Interviewer: The target is a DUF4142 domain-containing protein from Rhodanobacteraceae: MRTFASLIIALFLAGTASAESARSSAADTDFVRKASSGNLTEIALGKLAADQASSDDVKKYAAQMVIDHSRSNEQLGKLAGSKGIQIATAPDVAQQQDIDRLKGLDGANFDRAYSDLMLRSHKLTSGLYELEATKGEDTEIRAFAHDTLPLLREHEKLADSLPPF

The starting nanobody, numbered sequentially along its chain, is: QLQLVESGGGLVQAGGSLRLSCTASGSASAMGWFRQGPGKEREFVASIRVGSGNTYYADSVKGRFTISRDNAKNTLYLQMNSLKSEDTAVYYCAAVTFSPSDEIEIHWGKGTRVTVSS

Predicted starting complex, target first:
Amino acid sequence: MRTFASLIIALFLAGTASAESARSSAADTDFVRKASSGNLTEIALGKLAADQASSDDVKKYAAQMVIDHSRSNEQLGKLAGSKGIQIATAPDVAQQQDIDRLKGLDGANFDRAYSDLMLRSHKLTSGLYELEATKGEDTEIRAFAHDTLPLLREHEKLADSLPPF
Amino acid sequence: QLQLVESGGGLVQAGGSLRLSCTASGSASAMGWFRQGPGKEREFVASIRVGSGNTYYADSVKGRFTISRDNAKNTLYLQMNSLKSEDTAVYYCAAVTFSPSDEIEIHWGKGTRVTVSS
């Protein structure tokens, strides 16, 4: 069984193996996949809302989601690539069902469904990032989660500011 | 089915105050007040998100009306101050819920009448 102690000793013994490449845990890898899948979903929903939303406030919010989540996913992809971790290439099944459901809506019905989904999804996503920031084992993946949390909380606050009716 | 019961309507002089109440039989994610004046369409007055407590007001009532909620009593309030004749309407309580299939539903009360006399 390889322990963290063995990894530390290898570093002091002139690095017979790259110790830093072995620091990502299964939980860190799962976070990267879920975070990237979430980014792709937010980008898809934001583009959909640019076309289908009726409220200017919803359109402005959606445009911000496309910008911020595209940038975040690019950063996450570079980090994941440097560690040999694969990111998601598509929304997951439940996320795709949300996208498909919203495609079937228009006008005020779209605006309400999108705003509610954004509020609920960002609450869940903030929890995901908070868990990684506090419990993750890979120091760089933890830092990414920690540094992204303020943005996700601002997105949640903005979603909450969209009227519920 | 979620039940909404309004009360507190009545006749009041312009410049006066009135407080409306709405008791809900169950949980909602948001609640609000709408009104329908004589010969007019129903219009938004105010709303509150139950979780965050964020409030929203129509421009015509900002600064005069205050929406609030008592979580323990599952009761929504609308404090109406500086009432004007244009505030004369039937006031409806509304609530947003999600069905078991995660669809948004809007529920309506039967309304309470407010008449503002000059």

All structures and effects here come from computation, not from experiment.

What does V96->L do in the binder?

Designer: It is predicted to boost binding. V96 rests against the target's terminal F165, and leucine keeps that contact while also reaching P164. The extra carbon probably lets it cover more of this nonpolar tail. L96 enters the parent sequence, the best design so far.

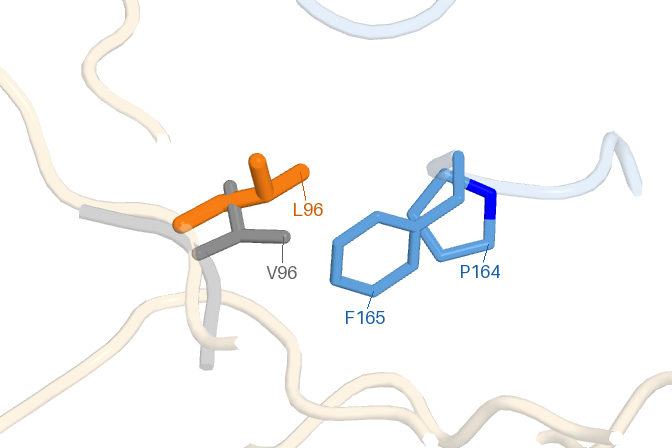
V96->L beside target P164 and F165, with the old side chain gray, the new one orange and target residues blue. Here and below, any dashes link polar atoms that lie close in one sampled model; a bond that most other predictions lack is treated as absent in the text.

Interviewer: What about A30->W together with I106->E?

Designer: That pair is predicted to diminish binding sharply. In the parent sequence, A30 lies against target P164 and I106 against target R112, but the variant has no reliable bound arrangement. Tryptophan may crowd the proline, though I cannot separate that from exchanging a nonpolar contact for a charge at 106. Neither mutation stays.

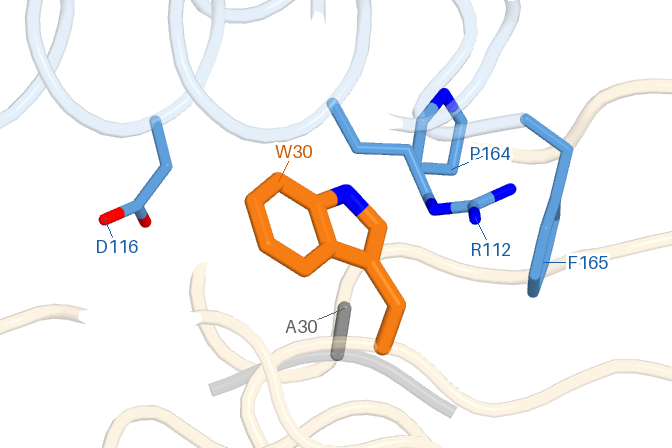
A30->W with target R112, D116, P164 and F165.

Interviewer: How does R49->T fare?

Designer: It is predicted to diminish binding greatly, so R49 remains. This binder arginine forms a salt bridge with target D160, hydrogen bonds to the backbone of D160 and L162, and lies against L119 and P164. With threonine, the binder cannot be placed with confidence. A short, neutral side chain presumably lacks both the reach and the charge for those jobs.

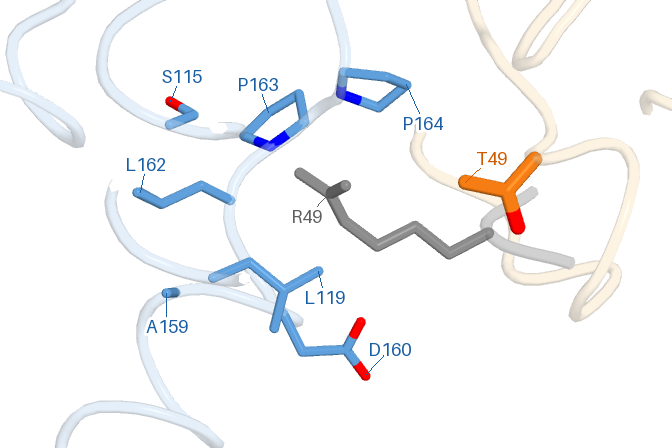
R49->T among target L119, D160, L162 and P164.

Interviewer: And if A30->L, R49->K and F98->Q come together?

Designer: They are predicted to diminish binding severely, and all are dropped. The original residues touch the target at P164, around D160, and at D116 and R120, respectively, while the new contacts are too uncertain to describe. Lysine keeps the positive charge without arginine's broad hydrogen-bonding group, but any of the three mutations could be responsible.

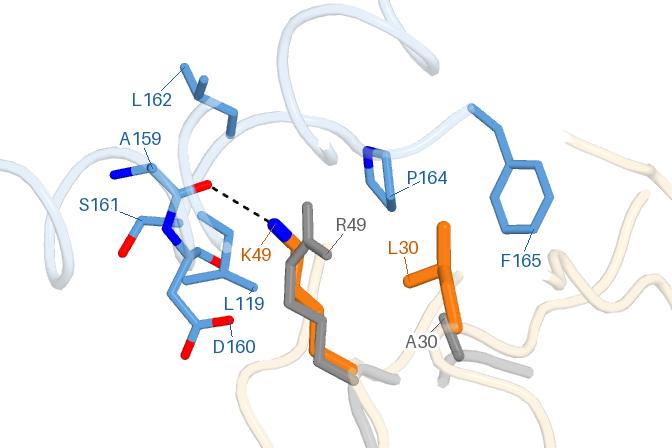
R49->K and A30->L near target L119, D160, P164 and F165.

Interviewer: What happens with D102->T?

Designer: Predicted binding is essentially unchanged. Binder D102 only grazes target R120 in the parent sequence, and T102 makes a backbone hydrogen bond to it. That suggests the negative charge contributes little here. The parent sequence keeps D102.

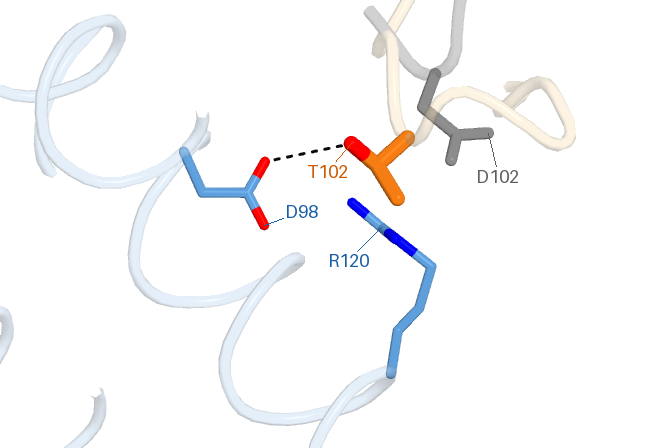
D102->T with target D98 and R120.

Interviewer: What does A30->M do by itself?

Designer: This single mutation is predicted to diminish binding drastically. Alanine sits against target P164, whereas methionine yields no dependable complex. Since even a flexible nonpolar side chain fares badly, I infer that there is little room beside the proline, which also fits the variants containing tryptophan and leucine. A30 stays.

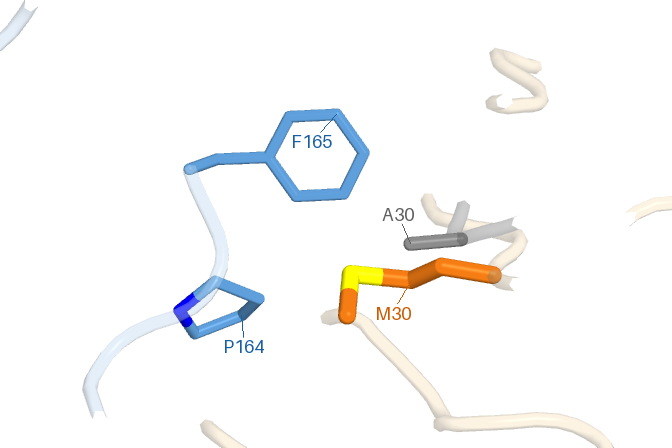
A30->M beside target P164 and F165.

Interviewer: Take M31->W, N54->H and L96->V. What is the result?

Designer: The combination is predicted to diminish binding and is set aside. In the parent sequence, M31 brushes target F165, N54 hydrogen bonds to target D160, and L96 covers target P164 and F165. The variant's placement is uncertain. Restoring valine undoes an earlier predicted gain, but the share of each mutation is unknown.

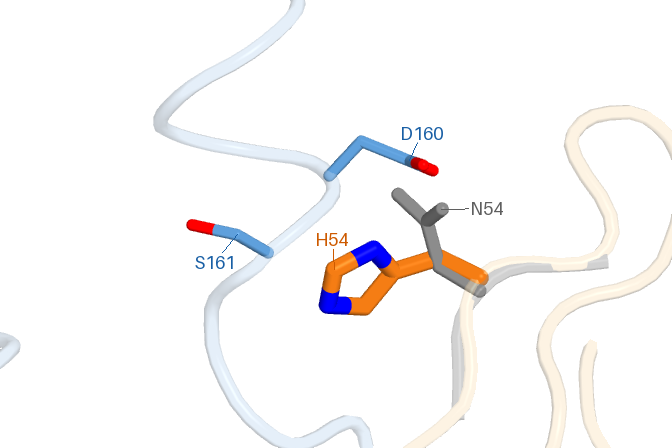
N54->H near target D160 and S161.

Interviewer: And P100->R?

Designer: It is predicted to leave binding about where it is. Neither proline nor arginine at this binder position makes a lasting contact with the target, so the added charge apparently finds no partner. P100 is retained.

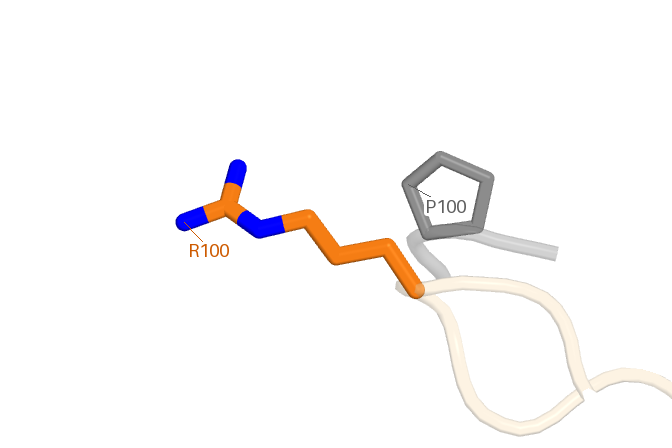
P100->R, with no target residue close enough to draw.

Interviewer: How about D102->Q with I104->L?

Designer: Together they are predicted to boost binding, and both join the parent sequence. Binder 104 stays against target D116 but exchanges A113 for R112 along the helix. Binder 102, which skims target R120 as aspartate, also skims target R101 as glutamine. Leucine's different branching may suit this helical surface, although neither mutation is isolated.

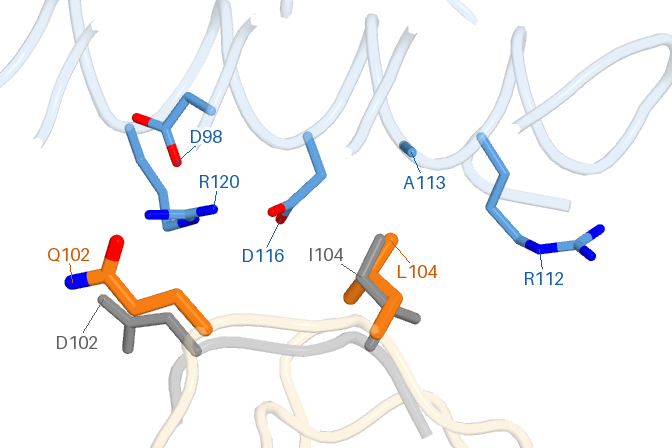
I104->L and D102->Q with target R112, A113, D116 and R120.

Interviewer: What comes of A30->L plus N54->T?

Designer: This variant is predicted to diminish binding steeply, so the parent sequence stands. There, A30 meets target P164 and N54 hydrogen bonds to target D160, but no trustworthy arrangement emerges for their replacements. Crowding at 30 is again plausible, though threonine might also serve D160 less well.

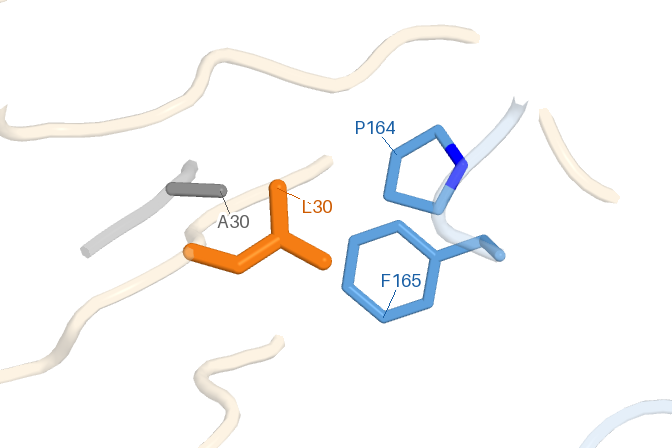
A30->L next to target P164 and F165.

Interviewer: What is the effect of G32->S?

Designer: Serine is predicted to diminish binding. Like glycine, it makes only glancing contact with target F165, but the binder shifts. Its A30 moves from target P164 to F165, its S47 trades contact with F165 for a hydrogen bond to the P164 backbone, and its F44 meets target R112. Binder N54 also loses its hydrogen bond to target D160. Even a small side chain seems to disturb how the tail sits, and G32 stays.

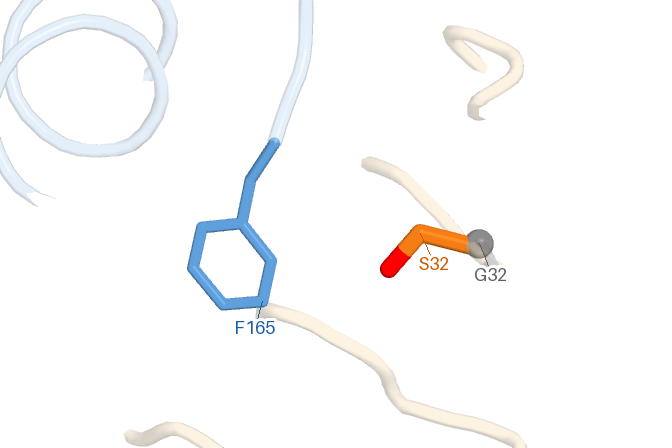
G32->S near target F165, with the old binder laid onto the new pose.

Interviewer: Where does F98->L lead?

Designer: It is predicted to boost binding greatly and is carried forward. Binder F98 lies against target D116 and R120, while leucine touches only R120. Elsewhere, binder Q102 gains a hydrogen bond to R120 and a backbone hydrogen bond to target R101, binder Y56 meets target S161, and binder E103 leaves R101. The contacts at 98 alone do not explain the gain; removing the ring may let neighboring residues settle better.

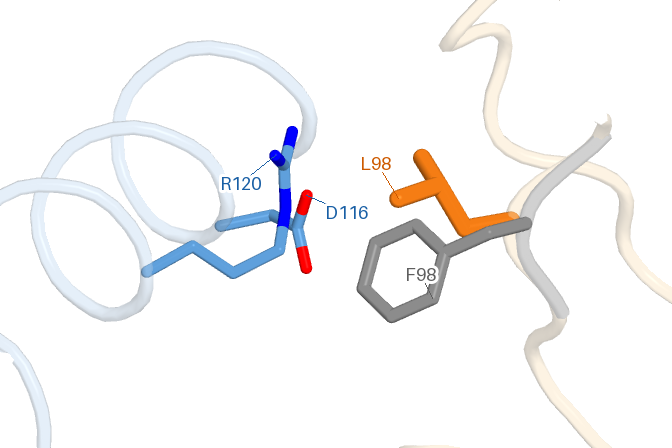
F98->L beside target D116 and R120.

Interviewer: What about S29->T, L98->R and E105->I?

Designer: A boost in binding is predicted, and all three enter the parent sequence. Binder R98 keeps leucine's contact with target R120 and adds a salt bridge to target D116, while binder Q102 now leans on target R101. The bridge may outweigh having the positive charges of R98 and R120 close together. Binder 29 and 105 have no stable target contact before or after, but that does not establish arginine as the cause.

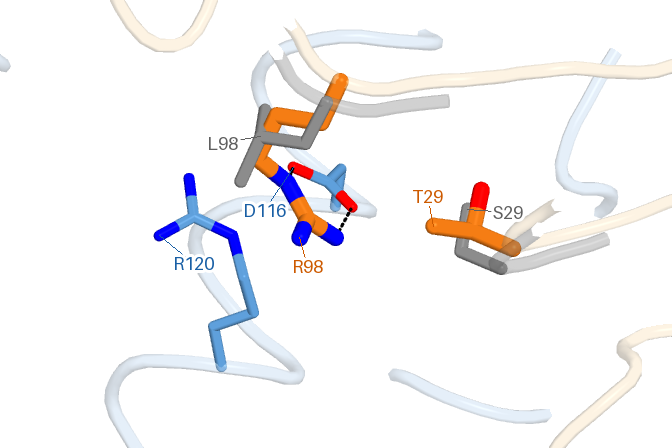
L98->R and S29->T, with target D116 and R120.

Interviewer: What do S47->G, N54->L and S101->E do in combination?

Designer: They are predicted to diminish binding, and none is kept. Glycine loses serine's contact with target F165, and leucine touches target D160 without asparagine's hydrogen bond. Binder 101 only grazes target R101 either way. Binder F44 gains contact with F165 as binder I106 loses it. A nonpolar side chain probably suits the charged D160 poorly, but the altered fit around F165 could matter as well.

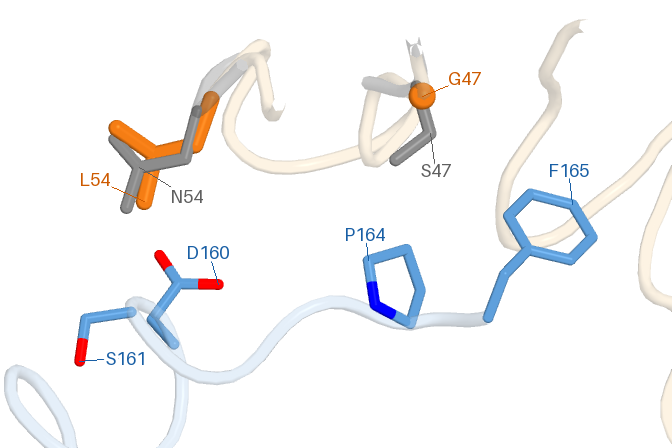
N54->L and S47->G with target D160, S161, P164 and F165.

Interviewer: How do S52->N and R98->Q fare together?

Designer: They are predicted to diminish binding greatly, and neither is kept. Binder 52 hydrogen bonds to target D160 either way. At binder 98, a hydrogen bond from neutral glutamine replaces the salt bridge to target D116, and the contact with target R120 disappears. Packing of binder Q102 against target R101, and of binder I106 against target F165, is lost too. Losing arginine's interactions is a plausible cause, but N52 may contribute.

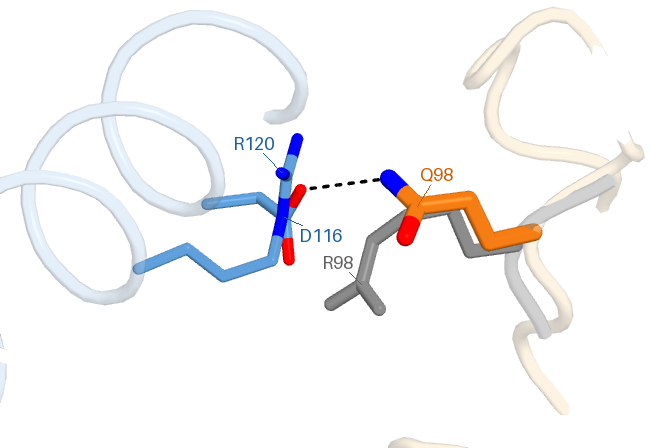
R98->Q beside target D116 and R120.

Interviewer: What happens with M31->L?

Designer: Little changes in predicted binding. Both side chains merely brush target F165, and an added contact between binder A30 and F165 brings no clear advantage. M31 remains.

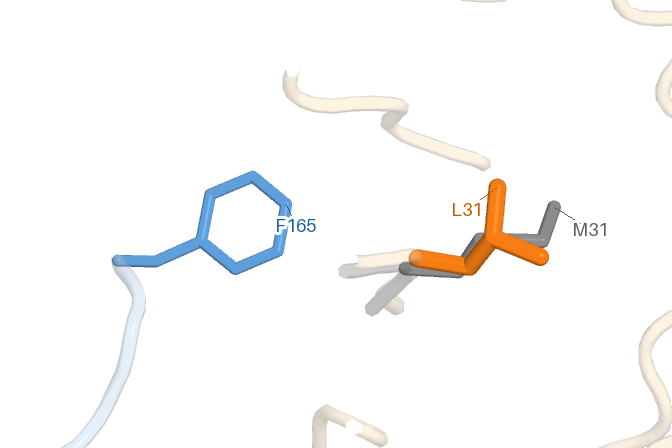
M31->L near target F165.

Interviewer: And Q102->D with L104->V?

Designer: Binding is predicted to hold roughly level, so the parent sequence stands. Aspartate keeps the backbone hydrogen bond to target R101, but loses the packing there and the bond to R120, and sits near the target's negative D98. Valine retains target D116 but not R112. These contacts do not explain why the outcome stays about the same.

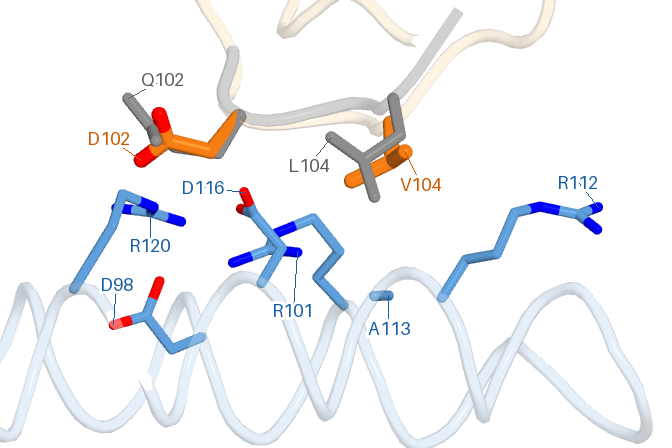
Q102->D and L104->V with target D98, R101, R112, D116 and R120.

Interviewer: Which design comes out best overall?

Designer: The one carrying S29->T, V96->L, F98->R, D102->Q, I104->L and E105->I, which together are predicted to boost binding greatly over the start, with a confidently modelled interface: QLQLVESGGGLVQAGGSLRLSCTASGSATAMGWFRQGPGKEREFVASIRVGSGNTYYADSVKGRFTISRDNAKNTLYLQMNSLKSEDTAVYYCAALTRSPSQELIIHWGKGTRVTVSS

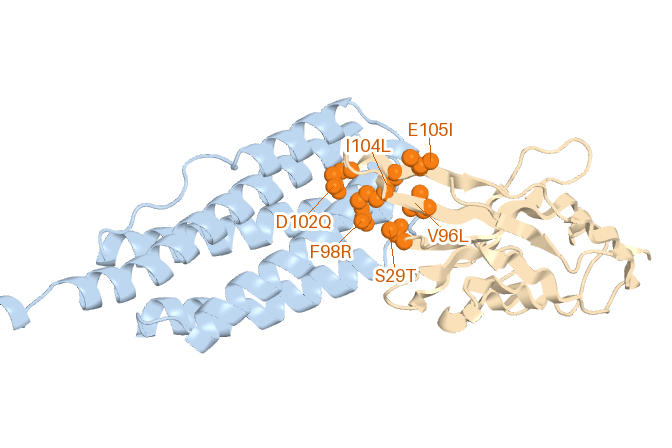
The final complex, with the target pale blue, the binder pale orange and side chains differing from the start as orange spheres.

Interviewer: What does this target want from a binder?

Designer: The predictions favor a close, largely nonpolar fit around the target's P164 and F165, made by binder F34, S47, Y56, A94, L96 and I106, with A30 and G32 kept small. They pair target D160 with binder R49, supported by hydrogen bonds from S52, N54 and Y56. Along the target helix bearing R112, D116 and R120, leucine is favored over phenylalanine at binder 98, and the best design combines positive R98 with polar Q102 and nonpolar L104, although 102 and 104 tolerate alternatives. The predictions argue against bulk at binder 30, serine at 32, shortening R49, and combinations that strip polar partners from target D160 or the salt bridge from target D116.